# Fitting a nanobody to a loop-rich site on L-rhamnose mutarotase

This site on L-rhamnose mutarotase from Sphingomonas poses a mixed chemical problem. It consists mostly of loops, where prolines and leucines offer nonpolar surface while backbone groups need hydrogen bonds from either water or a partner. The binder, a 112-residue nanobody, has to suit both.

Target sequence: MTRALFALDLDNDPELIAAYEARHAPGSVWPEIVHDIRQRGYREMEIWRVANRLVMLAEIVPEGLTPSAPELQPIIDQWESEMDAYQRPIASGSPKWLPMTRIFALDEQPAA

Starting nanobody: EVQLVESGGGLVQAGGSLRLSCVASGIDLNEFSKAWYRQPPGNERDWVATIFLDEPKSADSVKGRFTVSRDNAKNTLYLQMNSLEPEDTATYYCWDAFYNIWGQGTLVTVSS

Structure prediction before any mutation:
């Protein structure tokens, strides 16, 4: 399993933040979106928040990810369009979720 | 804007070789899954080869003949195609798993 982290900001509006969290409560995410996530090769996925900053932690199968099934694309597009109302991408002109760079790993340090 | 642009397609005789390129623009490529797919005339899009964490894999139909690679300095994904057969005739597409985007495709025609 390969671990990956991503960042995304929400609009810094308490009502929109609360609404975004409600959209991700257990049972609230559309079944087709959950199915797509699993079919693509994500085995674990968590979204964490501090203030308006999100961090997604994902675990990816050793084979890597695959594209969404074409028949799912319309509902994926609809879901993403609805999420646009809450989300504020960190970098202009880039995809919503940005990969995070690991800048420190204790296991890579010399023995002390 | 993140875009993938394929190039290097064309007409080639059976037994020949061709190298396809897929240049990313708008952001740097990363270590997450990147793949080549192909769509033969009148058929569905088929997986060809994937590279994930620098480990390439390929479909059985092209194993030993096609090799996917990545050059991060040039922000480019490659597909080296050797020992081409008429059955390899297709439009070839690159796909980036992180951005979940496709290029426009480049046509490869293999004449007998």
């Amino acid at each position: 399993m390969t671990r990956a982290l991503f960042a995304l900001d929400l609009d810094n509006d308490p009502e929109l933040i609360a609404a975004y969290e409600a959209r991700h409560a257990p049972g609230s995410v559309w079944p087709e979106i959950v199915h797509d996530i699993r079919q693509r090769g994500y085995r674990e996925m968590e979204i964490w928040r501090v203030a308006n900053r999100l961090v997604m932690l994902a675990e990816i199968v050793p084979e890597g990810l695959t594209p969404s099934a074409p028949e799912l694309q319309p509902i994926i597009d609809q879901w993403e369009s609805e999420m646009d109302a809450y989300q504020r991408p960190i970098a202009s002109g880039s995809p919503k979720w940005l990969p995070m760079t690991r800048i420190f790993a204790l296991d890579e340090q010399p023995a002390a | 804007e993140v875009q993938l642009v394929e190039s290097g397609g064309g007409l080639v005789q059976a037994g020949g070789s061709l190298r396809l390129s897929c240049v990313a623009s708008g952001i740097d490529l990363n270590e997450f899954s990147k793949a080549w797919y192909r769509q033969p005339p009148g058929n569905e899009r088929d997986w060809v080869a994937t590279i994930f964490l620098d480990e390439p894999k390929s479909a059985d139909s092209v194993k030993g003949r096609f090799t996917v690679s990545r050059d991060n300095a040039k922000n480019t994904l490659y597909l080296q195609m050797n020992s081409l057969e008429p059955e390899d005739t297709a439009t070839y597409y690159c796909w980036d798993a992180f951005y979940n985007i496709w290029g426009q495709g480049t046509l490869v025609t293999v004449s007998s």

All structures and outcomes here are computed predictions, and no binding has been measured. Numbering is sequential along each chain, not by an antibody scheme. Target residues are labelled as such; all others belong to the nanobody, whose binding loops are CDR1, CDR2 and CDR3. Each mutant is made from, and compared with, the working design, meaning the best so far.

## 1. Isoleucine in place of Leu29

Leu29, in CDR1, has no stable contact with the target. Predicted binding after the substitution is better than that of the starting design, and the mutant becomes the working design.

Ile29 has no stable contact either, but the nanobody shifts. Ile27 meets target Pro95, Phe98 meets target Met56, and Phe32 trades target Ala4 for target Pro99. Ser33 loses target Gly64 and its hydrogen bond to target Leu65. Branching nearer the backbone may reshape CDR1, making the benefit indirect.

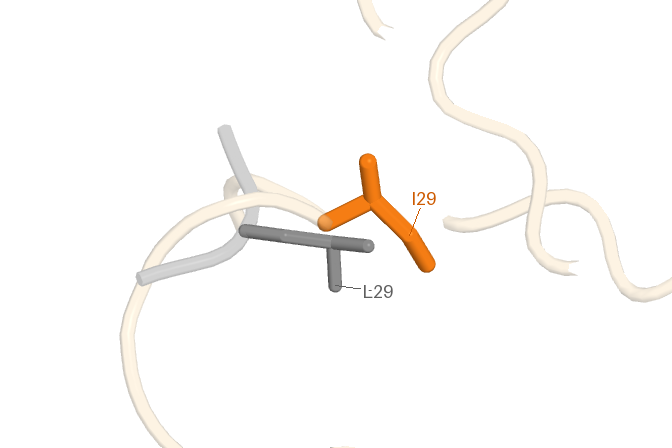
Isoleucine (orange) in place of Leu29 (gray), with no target residue (blue in other close-ups) near enough to draw. Each close-up shows one of several predicted models, with close polar atoms joined by dashes; the description keeps to bonds found in a majority of the models.

## 2. Leucine in place of Tyr99, arginine in place of Asn100

In CDR3, Tyr99 rests on target Pro95 and hydrogen-bonds to the backbone of target Trp97. Asn100 lies against target Arg40 and hydrogen-bonds to target Ser68. The mutant shows a large loss in predicted affinity.

No reliable binding arrangement emerges. Leucine lacks a hydrogen-bonding side chain, and arginine could repel target Arg40, so either might be responsible.

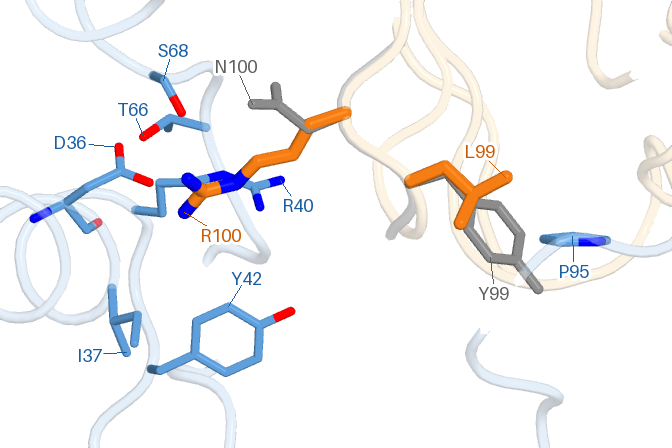
Leu99 and Arg100, overlaid on the working design's pose, near target Arg40, Ser68 and Pro95.

## 3. Valine in place of Ile27

Ile27, in CDR1, touches target Pro95. With valine, the nanobody is expected to rank alongside the working design, which stays unchanged. The shorter side chain loses that contact, suggesting it contributes little.

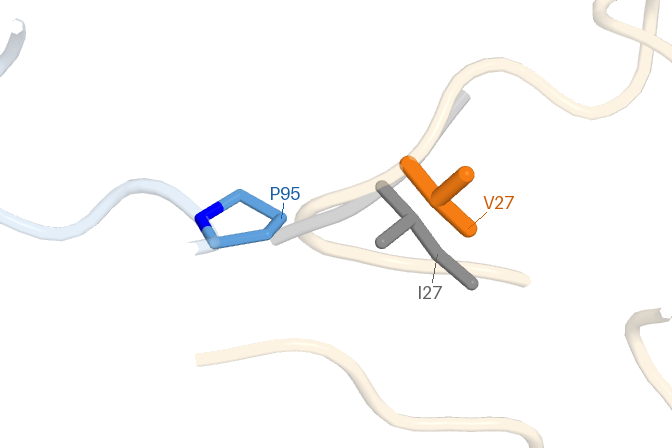
Valine in place of Ile27, beside target Pro95.

## 4. Phenylalanine in place of Ala97, aspartate in place of Asn100

In CDR3, the Ala97 backbone hydrogen-bonds to target Arg40, while Asn100 contacts target Arg40 and Ser68. For this pair, modelled binding is much lower.

The nanobody cannot be placed with confidence. Added bulk or added charge could disturb the loop, and this mutant does not separate them.

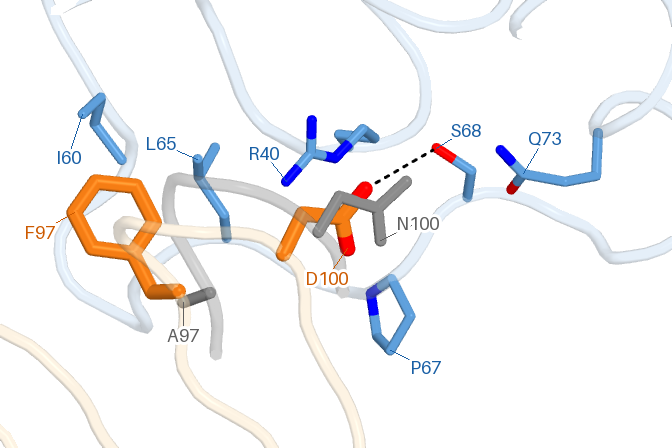
The Phe97 and Asp100 substitutions near target Arg40, Leu65 and Ser68.

## 5. Tyrosine in place of Ala97

Only Ala97, with its backbone bond to target Arg40, changes here. Predicted binding is far worse than that of the working design.

The pose is too uncertain to supply contacts. A plausible reading is that a backbone this close to the target leaves little room for a ring.

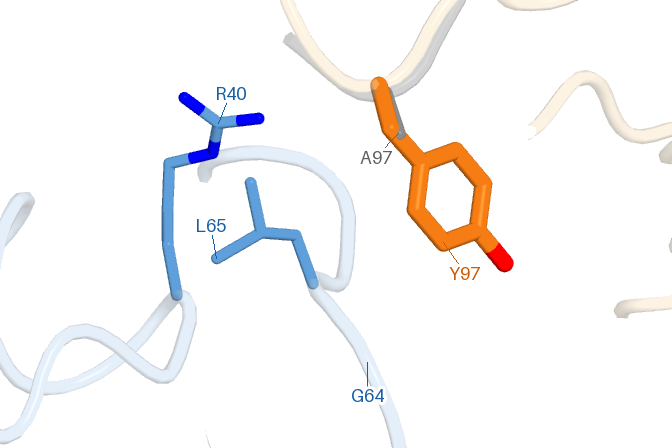
Tyrosine in place of Ala97, overlaid on the working design's pose, near target Arg40, Gly64 and Leu65.

## 6. Threonine in place of Gly26, isoleucine in place of Phe32

In CDR1, Gly26 grazes target Gly93, Ser94 and Pro95, and Phe32 sits against target Phe6 and Pro99. The mutant shows essentially no change in predicted affinity and is not kept.

Thr26 hydrogen-bonds to the backbone of target Gly93, while Ile32 retains only target Phe6. Phe52 and Leu53 reach target Thr2, and Phe52 also meets target Gly64. Gains and losses may cancel.

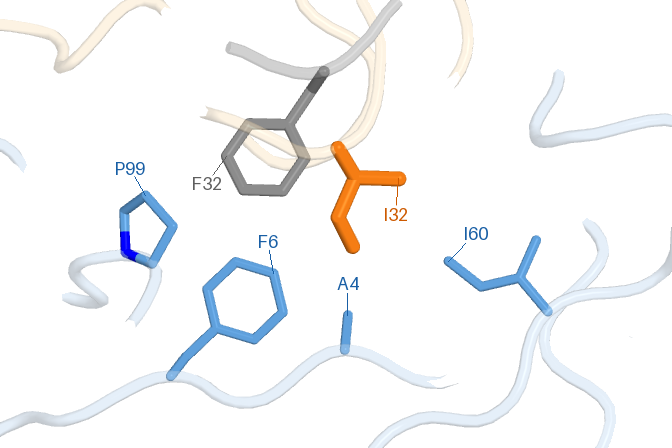
Isoleucine in place of Phe32, among target Ala4, Phe6, Ile60 and Pro99.

## 7. Glutamine in place of both Ser33 and Leu53

Neither Ser33 in CDR1 nor Leu53 in CDR2 consistently touches the target. With both glutamines, the nanobody is predicted to rank far above the working design, and replaces it.

Gln33 lies along target Gly64 and Leu65 and hydrogen-bonds to the latter's backbone. Gln53 touches and hydrogen-bonds to target Thr2. Phe52 gains target Thr2 and Gly64, while Ile27 eases off target Pro95 and Phe98 leaves target Met56. Glutamine probably supplies the reach that serine lacks and the polar tip that leucine lacks, though neither substitution can be credited alone.

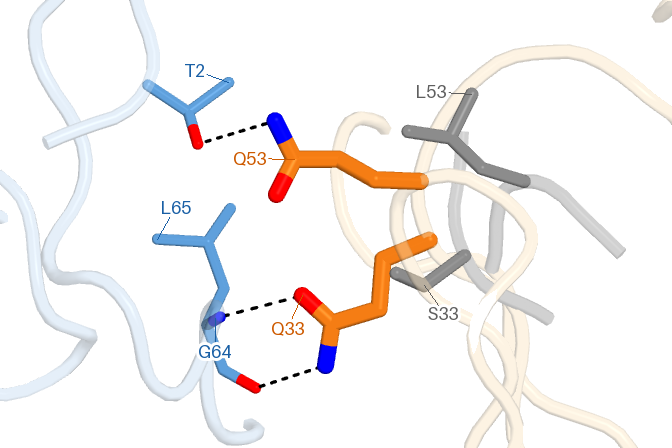
The Gln33 and Gln53 substitutions beside target Thr2, Gly64 and Leu65.

## 8. Tyrosine in place of Ala97

Ala97 now touches target Leu65 as well as bonding to target Arg40. For tyrosine in this setting, computed binding is much lower. No dependable pose results, so the glutamines apparently do not compensate for a ring here.

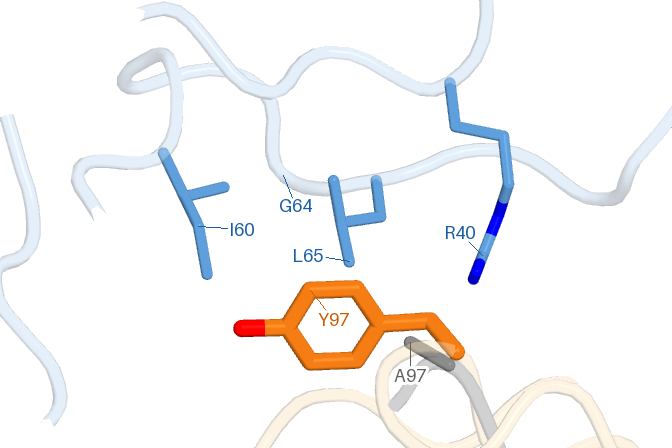
Tyrosine in place of Ala97, near target Arg40, Ile60, Gly64 and Leu65.

## 9. Asparagine in place of Glu31

Glu31, in CDR1, leans on target Pro99. Predicted binding is on par with that of the working design, which keeps glutamate. Asn31 makes the same contact, so the negative charge seems dispensable.

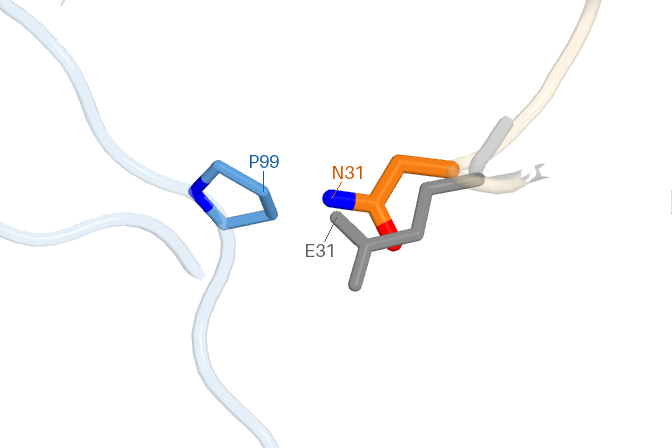
Asparagine in place of Glu31, beside target Pro99.

## 10. Leucine in place of Ile27, tryptophan in place of Tyr99

Ile27 only brushes target Pro95, while Tyr99 rests on it and bonds to the backbone of target Trp97. The mutant shows a loss in predicted affinity.

Leu27 makes no lasting contact. Trp99 lies against target Pro95 and Trp97 without the hydrogen bond. Its larger ring may fit less well, but leucine could also contribute.

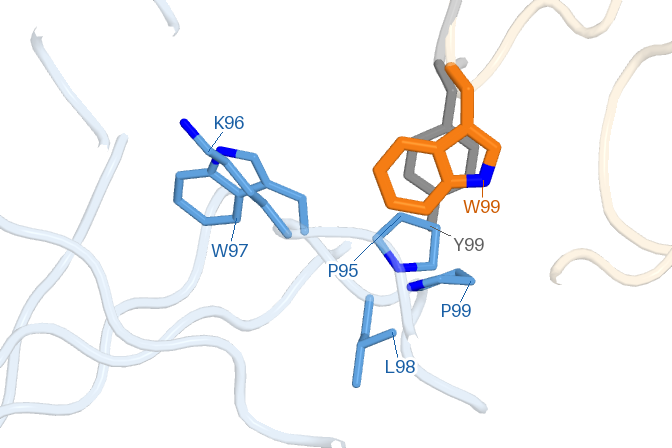
Tryptophan in place of Tyr99, along the target loop from Pro95 to Pro99.

## 11. Phenylalanine in place of Trp95, asparagine in place of Tyr99

Trp95, in CDR3, spans target Leu65, Thr66 and Pro67, and Tyr99 engages target Pro95 and Trp97. With both substitutions, the nanobody is expected to rank alongside the working design, and neither is kept.

Phe95 holds target Thr66 and Pro67, but both it and Ala97 lose target Leu65. Asn99 touches target Pro95 without bonding to target Trp97. New contacts may compensate: Glu1 forms a backbone hydrogen bond with target Gly93, Val2 meets target Ser94, and Ile27 meets target Pro95.

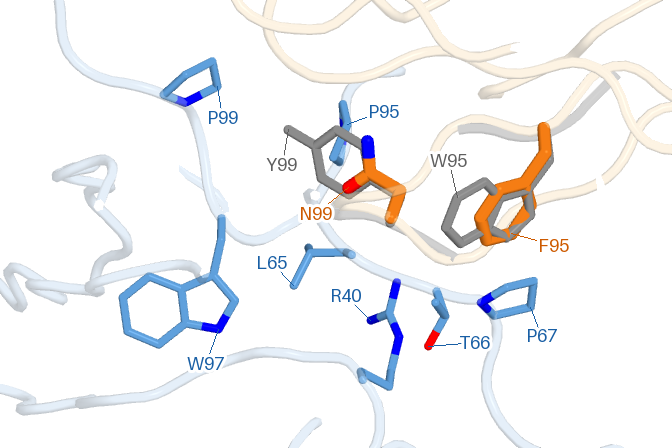
The Phe95 and Asn99 substitutions near target Leu65, Thr66, Pro67, Pro95 and Trp97.

## 12. Leucine in place of Phe32

Phe32 bridges target Phe6 and Pro99. For leucine, modelled binding is steady, and phenylalanine stays. Leu32 keeps both contacts, suggesting that a nonpolar side chain suffices without being aromatic.

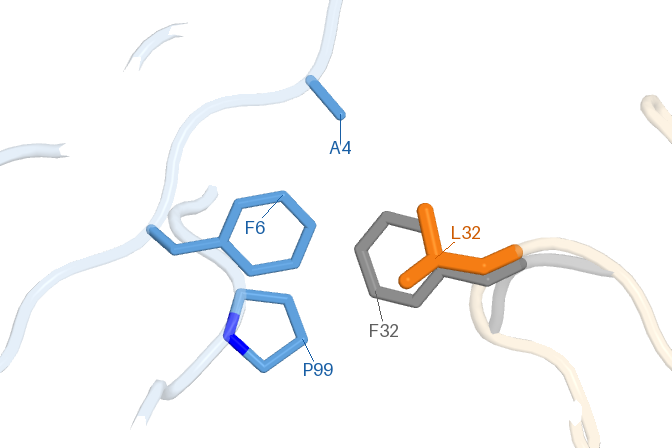
Leucine in place of Phe32, near target Ala4, Phe6 and Pro99.

## 13. Leucine in place of Phe52

Phe52, in CDR2, sits against target Thr2 and Gly64. Predicted binding is better than that of the working design, and Leu52 is carried forward.

Leucine merely skims target Pro62, Glu63 and Gly64, while Ile27 regains target Pro95. These contacts do not clearly explain the gain, though a smaller residue may let the nanobody settle more comfortably.

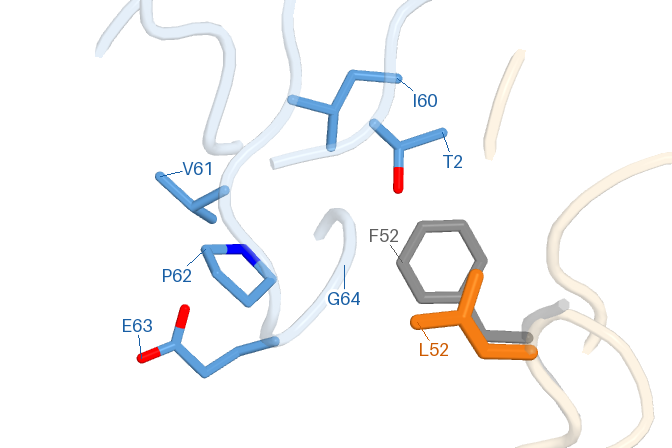
Leucine in place of Phe52, near target Thr2, Pro62, Glu63 and Gly64.

## 14. Tyrosine in place of both Lys57 and Ala97

Lys57, in CDR2, has no regular target partner, whereas Ala97 contacts target Arg40 and Leu65. The mutant shows a large loss in computed affinity. Its placement is unreliable, and the earlier single substitutions make Tyr97 the likelier cause.

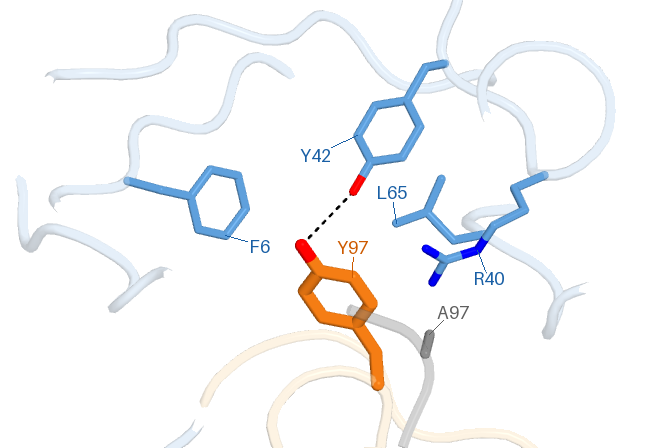
Tyrosine in place of Ala97, among target Phe6, Arg40, Tyr42 and Leu65.

## 15. Tyrosine in place of Lys57

Lys57, which lacks stable target contacts, now changes alone. With tyrosine, the nanobody is predicted to rank alongside the working design, and lysine stays.

Tyr57 finds no partner either, although Gln53 recovers a hydrogen bond to target Thr2. This supports attributing the previous loss to Tyr97.

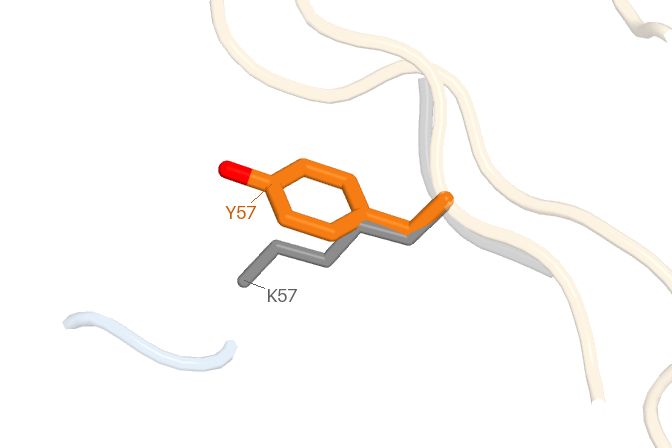
Tyrosine in place of Lys57, with no target residue close enough to show.

## 16. Tyrosine in place of Ala97

With Leu52 present, Ala97 still bonds to target Arg40 and touches target Leu65. For tyrosine alone, predicted binding is much lower.

Tyr97 hydrogen-bonds to target Arg40 and Tyr42 and touches target Leu65, but the nanobody moves. Trp47 gains target Glu63, Leu52 target Thr2, and Phe98 target Pro95. Meanwhile, Val2 and Ile27 leave target Pro95, and Tyr99 loses its bond to target Trp97. Making room for the ring apparently costs more than the new bonds return.

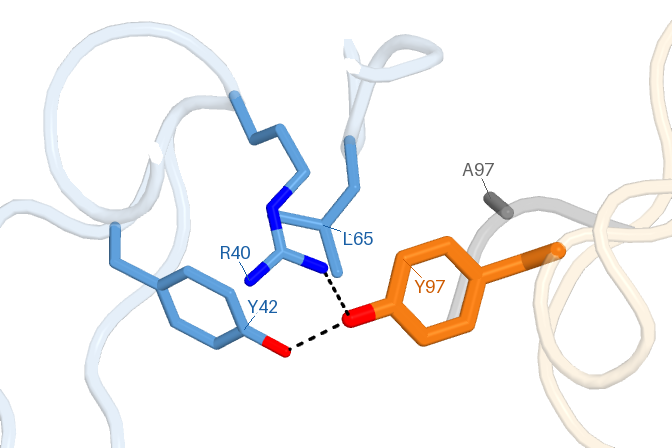
Tyrosine in place of Ala97, beside target Arg40, Tyr42 and Leu65.

## 17. Valine in place of Phe98

Phe98, in CDR3, lies against target Phe6. Modelled binding with valine is worse than that of the working design. Val98 still reaches the same residue, but probably buries less nonpolar surface than the ring does.

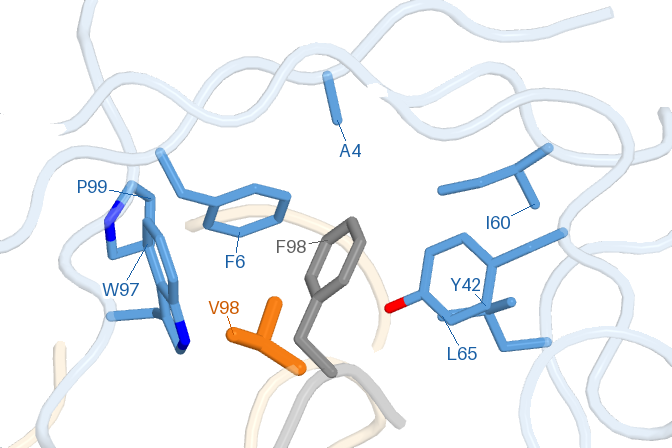
Valine in place of Phe98, among target Phe6, Tyr42, Ile60 and Trp97.

## 18. Phenylalanine in place of Ala97

This substitution enlarges the residue next to target Arg40 and Leu65 without adding a hydroxyl. The mutant shows a large loss in predicted affinity.

Phe97 touches target Leu65 but lacks the backbone bond to target Arg40. The nanobody shifts, gaining contacts with target Thr2, Ala4 and Glu63 but suffering the same losses at target Pro95 and Trp97 as with tyrosine. Bulk is the likely shared problem.

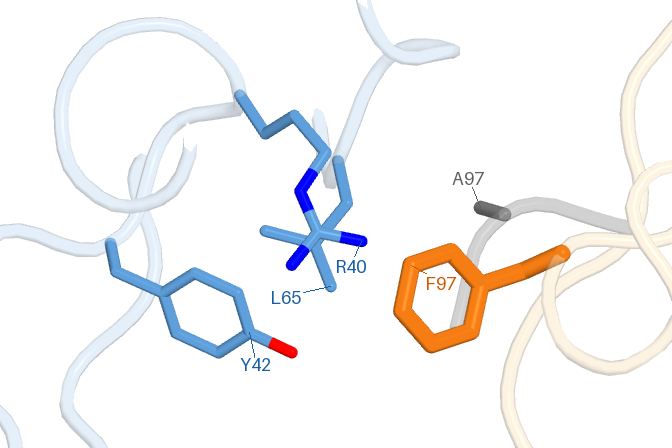
Phenylalanine in place of Ala97, beside target Arg40, Tyr42 and Leu65.

## 19. Isoleucine in place of Gln33, tyrosine in place of Phe98

Gln33 touches target Gly64 and bonds to the backbone of target Leu65, while Phe98 meets target Phe6. With both substitutions, the nanobody is expected to rank far below the working design.

No trustworthy complex emerges. Isoleucine cannot reproduce glutamine's hydrogen bond, and tyrosine may push a hydroxyl into nonpolar surroundings. Either could account for the loss.

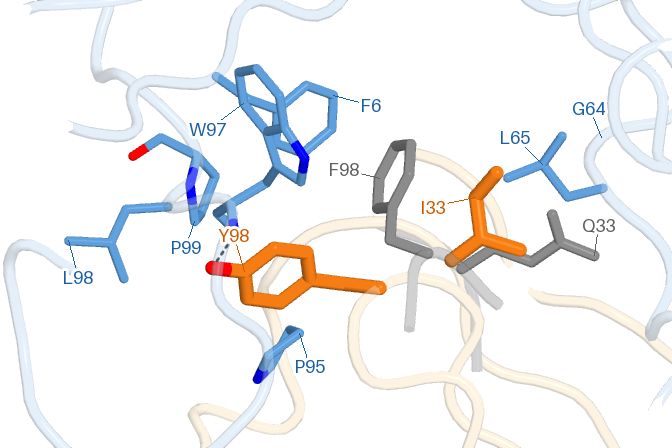
The Ile33 and Tyr98 substitutions near target Phe6, Gly64, Leu65 and Trp97.

## What this target wants from a binder

The best design overall is mutant 13, which carries Ile29, Gln33, Leu52 and Gln53. It is predicted to bind far better than the start, with a confidently modelled interface.

Final sequence: EVQLVESGGGLVQAGGSLRLSCVASGIDINEFQKAWYRQPPGNERDWVATILQDEPKSADSVKGRFTVSRDNAKNTLYLQMNSLEPEDTATYYCWDAFYNIWGQGTLVTVSS

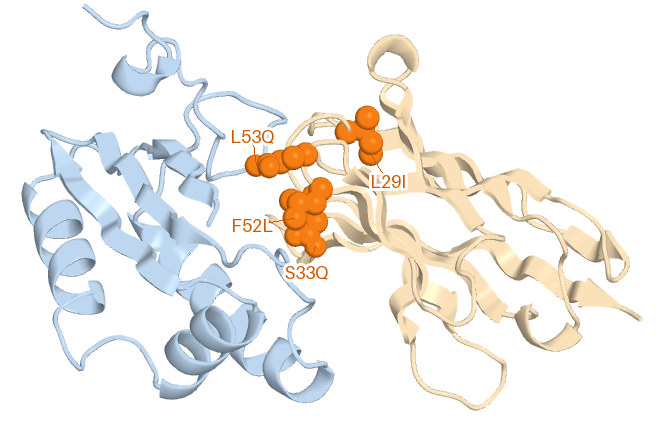
The final complex, with the target pale blue, the nanobody pale orange and side chains that differ from the start as orange spheres.

CDR3 carries much of the interface. Trp95 covers target Leu65 to Pro67, with framework Tyr37 and Trp102 joining it on that proline. Ala97 and Asn100 hold target Arg40, Phe98 meets target Phe6, and Tyr99 engages target Pro95 and Trp97. Glu1, Val2, Ile27 and Phe32 line the target loop from Gly93 to Pro99.

On the nanobody, the predictions favor a small residue at 97, phenylalanine over valine at 98, isoleucine over leucine at 29 and leucine over phenylalanine at 52. They also favor long, polar glutamines at 33 and 53, introduced together, although only Gln33 keeps its hydrogen bond in the final complex. Position 32 accepts a nonaromatic hydrophobic residue, and 31 and 57 tolerate losing their charge.

Above all, the predictions disfavor an aromatic ring at nanobody position 97, even one that adds hydrogen bonds. Charge at 100, isoleucine at 33, tyrosine at 98, and leucine or tryptophan at 99 also deserve caution, though each appears only alongside another substitution.